# Aldolase minibinder: design notes

Target, an aldolase from Hyphomicrobiales (possibly one domain of it): MSGSIFTDRERAFEAAYVQQEAARFRVIARRNRMLAAWAADLLGRDDLEIYASEVIAADFTHAGHDDVLKKLMRDFAEGGVNIDEETVRTKMQALLQAASRQSEQI

Starting minibinder: FTDAEVERMVAENDWRGIMRLAPELANLRPRGYREARRRARRALREFADGEISAEEFKDEIVRIYREVR

A model of the two together, with the target as the first chain:
Amino acid sequence: MSGSIFTDRERAFEAAYVQQEAARFRVIARRNRMLAAWAADLLGRDDLEIYASEVIAADFTHAGHDDVLKKLMRDFAEGGVNIDEETVRTKMQALLQAASRQSEQI
Amino acid sequence: FTDAEVERMVAENDWRGIMRLAPELANLRPRGYREARRRARRALREFADGEISAEEFKDEIVRIYREVR
Repeated sequence: MSGSIFTDRERAFEAAYVQQEAARFRVIARRNRMLAAWAADLLGRDDLEIYASEVIAADFTHAGHDDVLKKLMRDFAEGGVNIDEETVRTKMQALLQAASRQSEQI
Repeated sequence: FTDAEVERMVAENDWRGIMRLAPELANLRPRGYREARRRARRALREFADGEISAEEFKDEIVRIYREVR
């Protein structure tokens, strides 16, 4: 076991950074699952776990924040769901806030 | 993803890399990968719902990758 104060401090910083990053990605994954559940209900899909993985993939495959919105708008148009883009953007913001609050209550 | 990239992700706790790998496993194409897709989707759900730790999620995703590579 290292007795160096620098070594212990460096490990603490690295562990905290990794846990902060994991927590951030948990919040994003949680938002995307809630968004997928909302969208799947509107689309009449009963394959929520598959749809949620598609929404998560849209968010994490590319760095653009429009990719999830573009996927949802395309899916809604193909599924005959009449919803405007601003309503979807508002829902995405609300669900991100909800996912963040649940993670912070611990 | 190559084996070297995945081993680097594990060694360095590259969470952005893990979060890119997980949905790729969850959307793997055709037959032969059905169980891997199910396990990856389940791991994503359990991670998002807080049912498994971040470390448990990482370990499962890497395990699935190693089984299908």

Every structure and ranking on this page comes from computation, and no effect described here has been checked at the bench.

## Helix 3, beside target Arg33 and Ile56

The starting design is the first incumbent. Its Leu44, on helix 3, lightly touches the target's Arg33 and Ile56. The candidate carries one change, Leu44→Arg. It ranks worse, so the incumbent stays. The model does not place the new arginine reliably, so its contacts cannot be read. A likely reason is the loss of a nonpolar side chain next to Ile56.

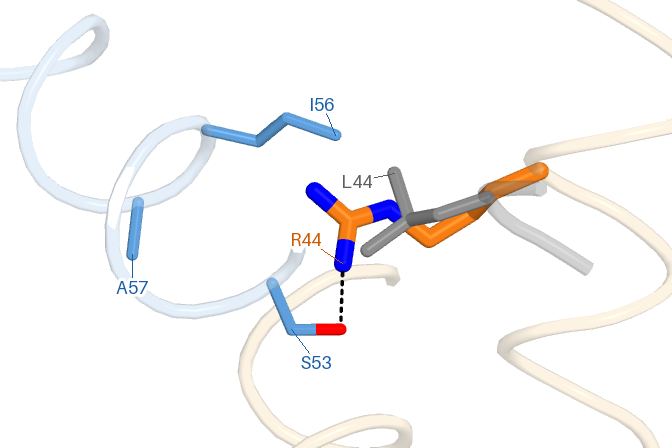
Close-up of Leu44→Arg, with the old side chain gray, the new one orange and the target's Ser53, Ile56 and Ala57 blue. Each close-up shows one of several predicted models, with close polar atoms joined by dashes; the text goes by what most predictions agree on, which may be fewer bonds.

The next candidate is Leu44→Gly/Arg45→Gln. Leu44 makes the same light contacts as before. Arg45 packs against the target's Arg33 despite the like charge, and forms a salt bridge with the target's Glu49. The pair underperforms in silico and is dropped. Neither new residue has a dependable position. Uncharged glutamine cannot keep the salt bridge, which may contribute, but the two changes are not separated.

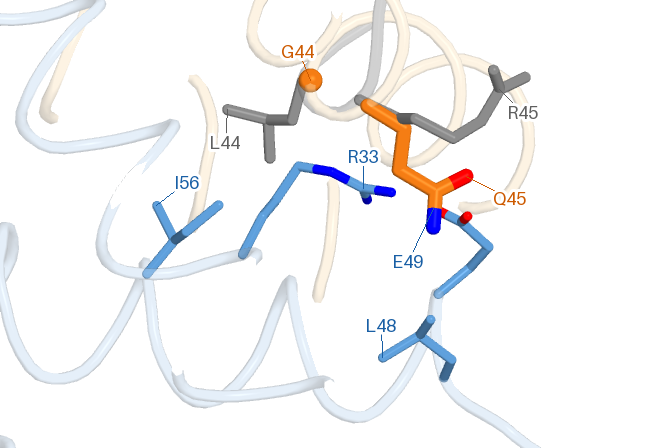
Leu44→Gly/Arg45→Gln laid onto the earlier design's pose, with the target's Arg33, Leu48, Glu49 and Ile56.

## Helix 2, beside target Ser53

Ala26 sits on the binder's helix 2, just grazing the target's Ser53. The candidate is Ala26→Asp. This change is predicted to destabilize the complex, and the incumbent is kept. The aspartate's placement is too uncertain to give contacts. Perhaps a larger, charged side chain is poorly accommodated where a small nonpolar one sat.

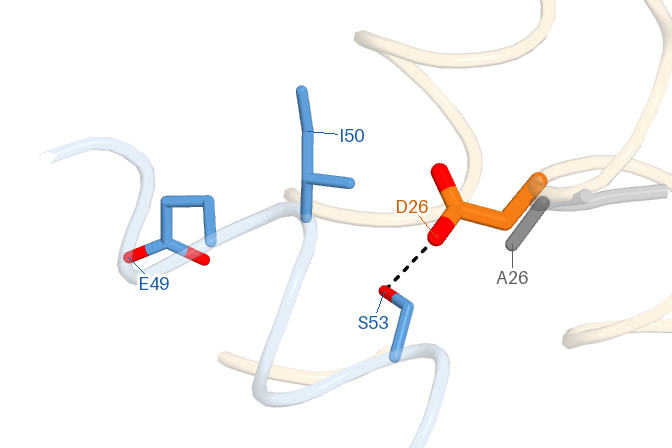
Close-up of Ala26→Asp, with the target's Glu49, Ile50 and Ser53.

## Helix 2, from target Val18 to Ala57

This candidate combines Trp15→Tyr/Arg20→Val/Pro23→Val, all on helix 2. Trp15 packs on the target's Glu21 and Ala22, Arg20 lightly touches Phe60 and Thr61, and Pro23 packs on Ile56 and Ala57. The trio ranks better and becomes the incumbent. Tyr15 now packs on Val18, Ala22 and Phe25, Val20 still brushes Phe60, and Val23 keeps both of its partners. The more nonpolar set of contacts around residue 15 may help, though no single change can claim the gain.

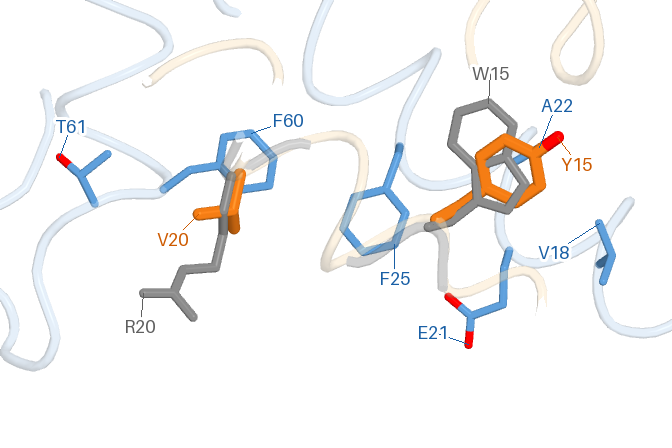
Close-up of Trp15→Tyr/Arg20→Val, with the target's Val18, Glu21, Ala22, Phe25, Phe60 and Thr61.

Further along the helix, Asn27 makes slight contact with the target's Ser53, Glu54 and Ala57. The candidate is Asn27→Phe alone. It ranks far worse, and asparagine stays. The phenylalanine has no trustworthy pose, so the contacts do not explain the drop; difficulty fitting the larger ring is one possibility.

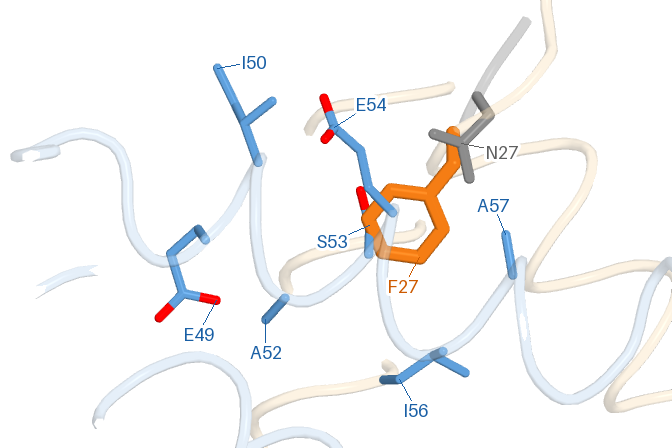
Asn27→Phe laid onto the earlier design's pose, with the target's Glu49, Ile50, Ala52, Ser53, Glu54, Ile56 and Ala57.

## Helices 2 and 3 together

The candidate is Glu24→Leu/Leu44→Glu/Phe47→Leu. Glu24, on helix 2, has no steady contact with the target. On helix 3, Leu44 grazes Arg33, while Phe47 packs on the target's Phe25 and Arg26 and hydrogen-bonds to Arg26 through its own backbone. The combination underperforms in silico, leaving the incumbent in place. None of the three new side chains is placed with confidence. Losing the aromatic ring that faces Phe25 may matter, but the changes come bundled.

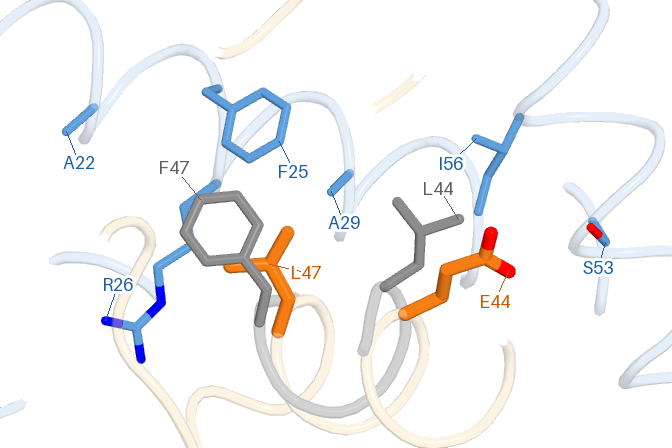
Close-up of Leu44→Glu/Phe47→Leu, with the target's Ala22, Phe25, Arg26, Ala29, Ser53 and Ile56.

## Helix 3, beside target Arg30 and Arg33

In the incumbent, the binder's Asp49 lies close to the target's Arg30 and Arg33, touching both only lightly. The candidate is Asp49→Glu. It is predicted to stabilize the complex and becomes the incumbent. Glu49 touches the same two arginines, again lightly. It keeps the negative charge that suits them, and its slightly longer side chain may serve that pairing better.

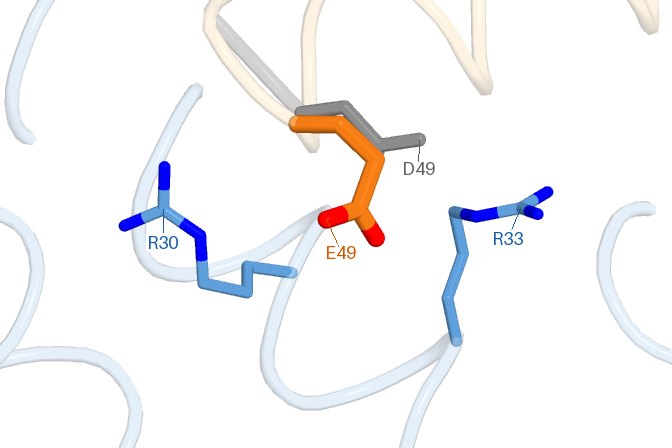
Close-up of Asp49→Glu, with the target's Arg30 and Arg33.

## Residue 27 and the following loop

Here the candidate is Asn27→Phe/Pro30→Gly. Asn27 now hydrogen-bonds to the target's Ser53, while Pro30, in the loop after helix 2, has no steady target contact. The pair outperforms the incumbent in silico and replaces it. Phe27 packs on Ser53 and Glu54, and Gly30 remains without contact. Elsewhere, the binder's Arg45 gains a salt bridge with the target's Glu49, and Ala48 packs on Arg33. Flexible glycine may let the loop accommodate the ring, which fared badly without it. The binder's Glu49 is also new since that attempt, so the cause stays open.

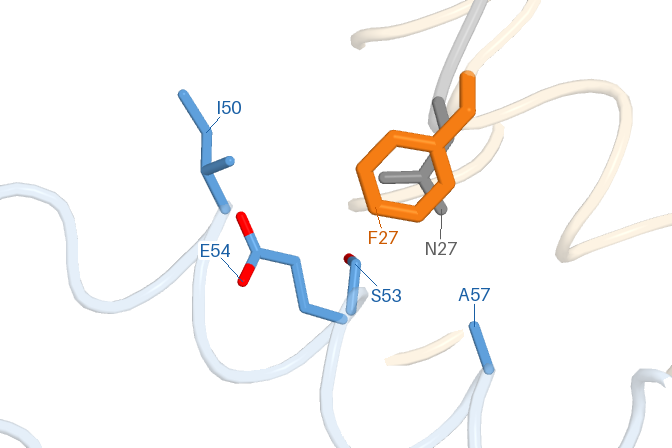
Close-up of Asn27→Phe, with the target's Ile50, Ser53, Glu54 and Ala57.

## Helix 2, beside target Phe25 and Phe60

The candidate Tyr15→Trp/Val23→Pro restores two starting residues. Tyr15 packs on Val18, Ala22 and Phe25; Val23 packs on Ile56 and Ala57. The reversal ranks far worse and is discarded. Trp15 keeps all of tyrosine's partners and adds Glu21, but Pro23 retains only Ala57. The missing nonpolar contact with Ile56 may be part of the cost, though the changes are not tested apart.

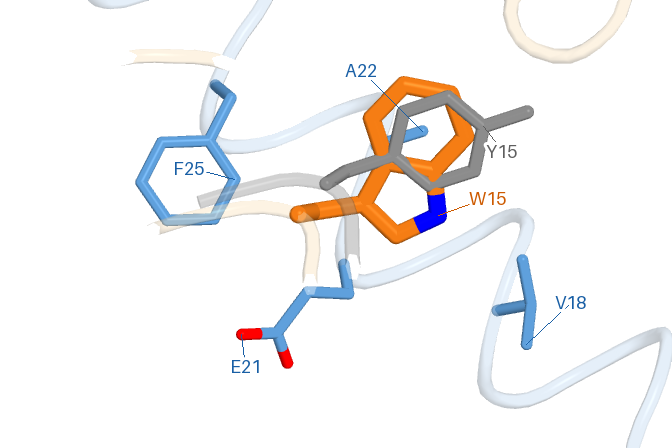
Close-up of Tyr15→Trp, with the target's Val18, Glu21, Ala22 and Phe25.

Met19 packs on the target's Phe25 and Phe60. The candidate is Met19→Ile, one nonpolar residue for another. It is predicted to destabilize the complex strongly, so methionine remains. Ile19 packs on the same two phenylalanines, and the contacts do not explain the size of the loss.

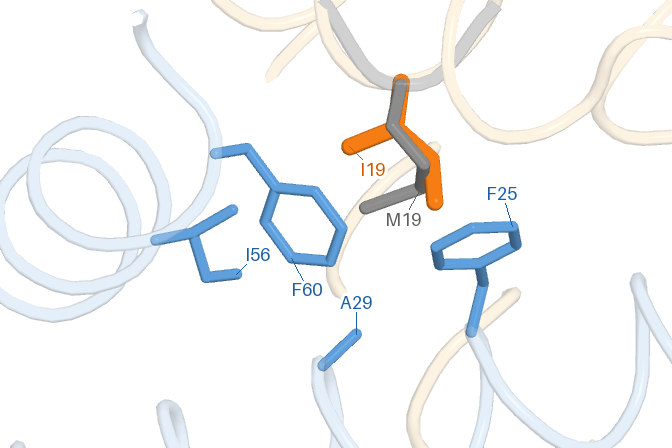
Close-up of Met19→Ile, with the target's Phe25, Ala29, Ile56 and Phe60.

## Helix 3, beside target Ala29

Ala48 packs on the target's Ala29, Arg30 and Arg33. The candidate is Ala48→Leu. It underperforms by a wide margin in silico, and alanine is retained. No reliable pose emerges for the leucine. The likely problem is bulk, at a place where a very small side chain already meets three target residues.

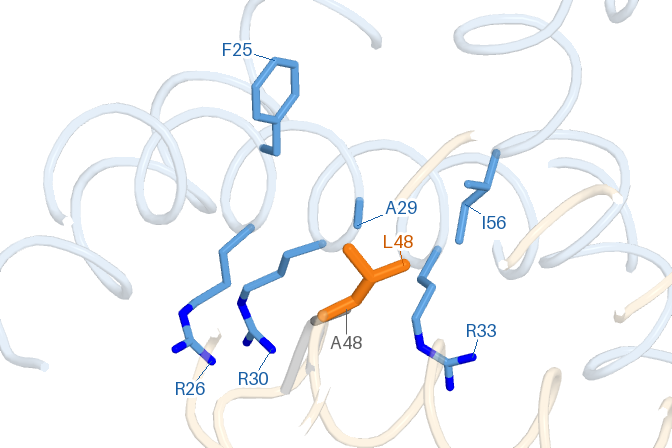
Ala48→Leu laid onto the earlier design's pose, with the target's Phe25, Arg26, Ala29, Arg30, Arg33 and Ile56.

## Around target Phe25 and Arg26

The candidate is Tyr15→His/Met19→Ser/Ala54→Arg. Tyr15 packs on Val18, Ala22 and Phe25, Met19 on Phe25 and Phe60, and Ala54, on helix 4, lightly touches Ala22 and Arg26. This set ranks far worse, and the incumbent holds. The new side chains cannot be placed with confidence. All three changes make the surface more polar against a largely nonpolar patch, a plausible shared cause.

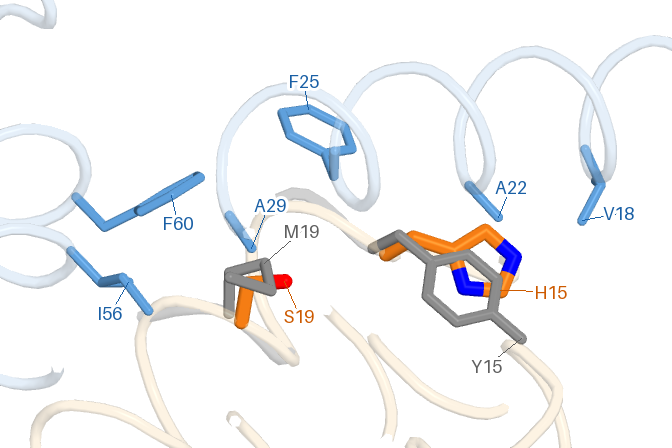
Tyr15→His/Met19→Ser laid onto the earlier design's pose, with the target's Val18, Ala22, Phe25, Ala29, Ile56 and Phe60.

Next comes Ala48→Val/Ser53→Asp. Ala48 has the three contacts already described, and the binder's Ser53, in a loop, grazes the target's Arg26. The candidate is predicted to destabilize the complex by a large margin and is not kept. Val48 holds Ala48's partners, with a backbone hydrogen bond to Arg30, and Asp53 still only grazes Arg26. However, Tyr15 and Phe47 both stop packing on Phe25. That lost aromatic contact is the likelier cause, whichever change brings it about.

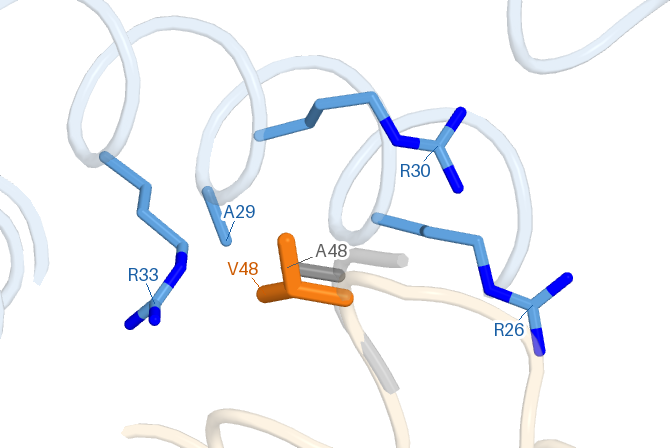
Close-up of Ala48→Val, with the target's Arg26, Ala29, Arg30 and Arg33.

The candidate Arg16→Trp/Phe47→Trp alters two residues that meet Phe25. Arg16 packs on it from helix 2; Phe47 packs on it and on Arg26, with a backbone hydrogen bond to Arg26. The double change ranks far worse and is set aside. Neither tryptophan has a dependable pose. Their extra size may be hard to fit here, but which one does the harm is unknown.

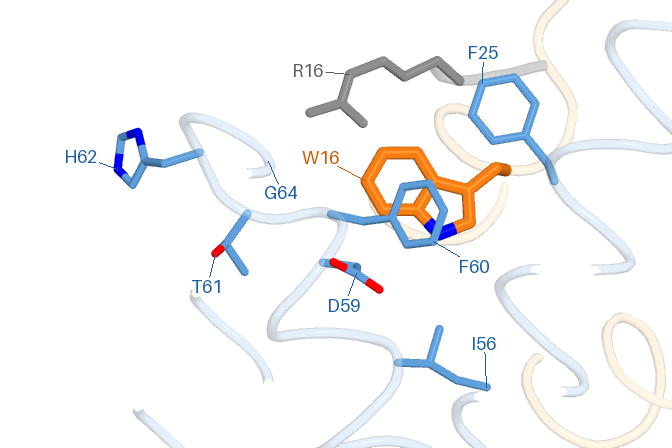
Arg16→Trp laid onto the earlier design's pose, with the target's Phe25, Ile56, Asp59, Phe60, Thr61, His62 and Gly64.

## Binder positions without steady target contact

The candidate is Val10→Ala/Gly17→Gln, on helices 1 and 2. Neither old residue has a steady contact with the target. The pair ranks better and becomes the incumbent. The new residues make no steady contact either, so any benefit is indirect. Alanine and glutamine generally suit helices better than valine and glycine, which may steady the binder's fold.

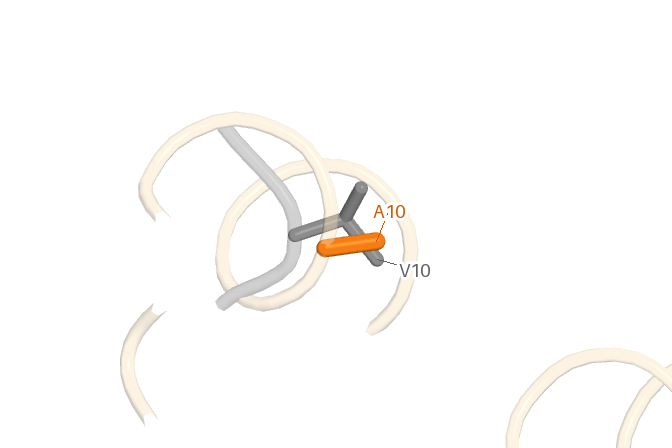
Close-up of Val10→Ala, with no target residue close enough to be drawn.

Phe1, in the loop at the start of the chain, also lacks steady target contact. The candidate is Phe1→Pro. It outperforms the incumbent in silico and takes its place. Pro1 makes no steady contact itself, though Val23 now packs on the target's Ile56. How a change at residue 1 leads to that is not clear from the contacts.

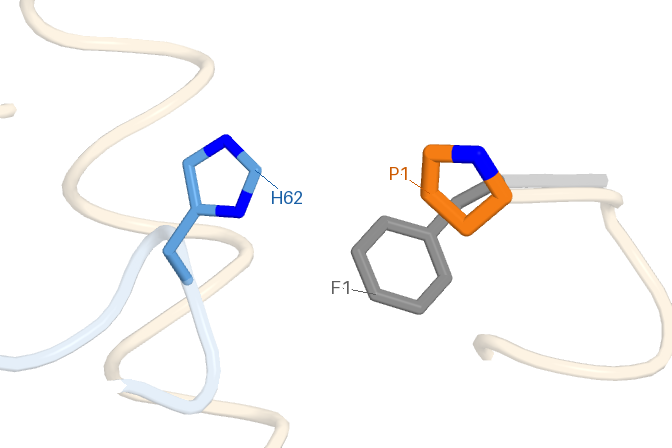
Close-up of Phe1→Pro, with the target's His62.

## Loops beside target Val18 and Arg26

The candidate is Asn13→Tyr/Ser53→Tyr. Asn13 packs on the target's Val18, and the binder's Ser53 lightly touches Arg26. The two tyrosines rank worse, and the incumbent stands. Each touches the same target residue as its predecessor, so the contacts offer no explanation.

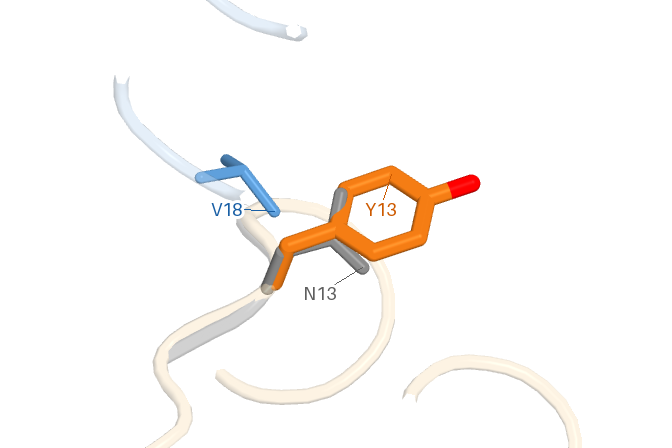
Close-up of Asn13→Tyr, with the target's Val18.

## The final design

The overall best is the candidate that introduced Phe1→Pro, which ranks far better than the starting design: PTDAEVERMAAENDYRQIMVLAVELAFLRGRGYREARRRARRALREFAEGEISAEEFKDEIVRIYREVR

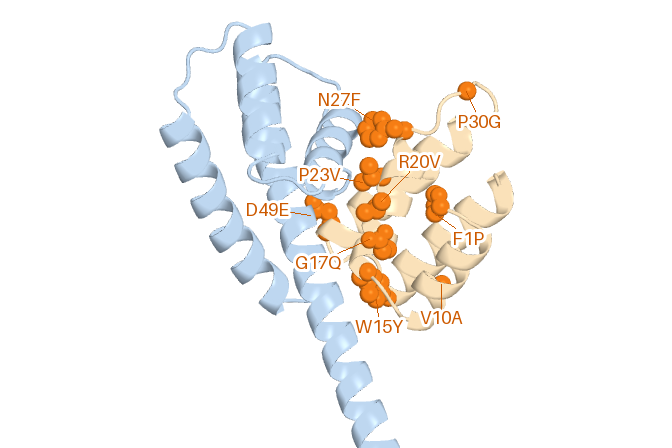
The whole final complex, with the target pale blue, the binder pale orange and the side chains that differ from the start shown as orange spheres.

## What this target wants from a binder

The predictions favor a nonpolar face on helix 2. Tyr15 covers Val18, Ala22 and Phe25, Met19 bridges Phe25 and Phe60, and Val23 meets Ile56 and Ala57. Met19 looks especially demanding, since even isoleucine is predicted to cost a great deal. Phe27 is favored beside Ser53 and Glu54 only in the design that also has Gly30 and Glu49; alone in an earlier background, it fares badly.

Helix 3 calls for charge matched to the target. An acid at position 49 suits Arg30 and Arg33, with glutamate preferred to aspartate, and Arg45 pairs with the target's Glu49. Phe47 should probably stay: leucine and tryptophan both appear in losing combinations, though never alone. Position 48 favors alanine. Leucine is strongly disfavored there, and valine is doubtful because it was tried only with another change.

The predictions also advise against replacing Leu44 with arginine or placing aspartate at position 26. Polar replacements at Tyr15 and Met19 look risky, though they were tested only together. Finally, residues far from the target can matter: the changes at positions 1, 10 and 17 improve the ranking without any steady contacts of their own.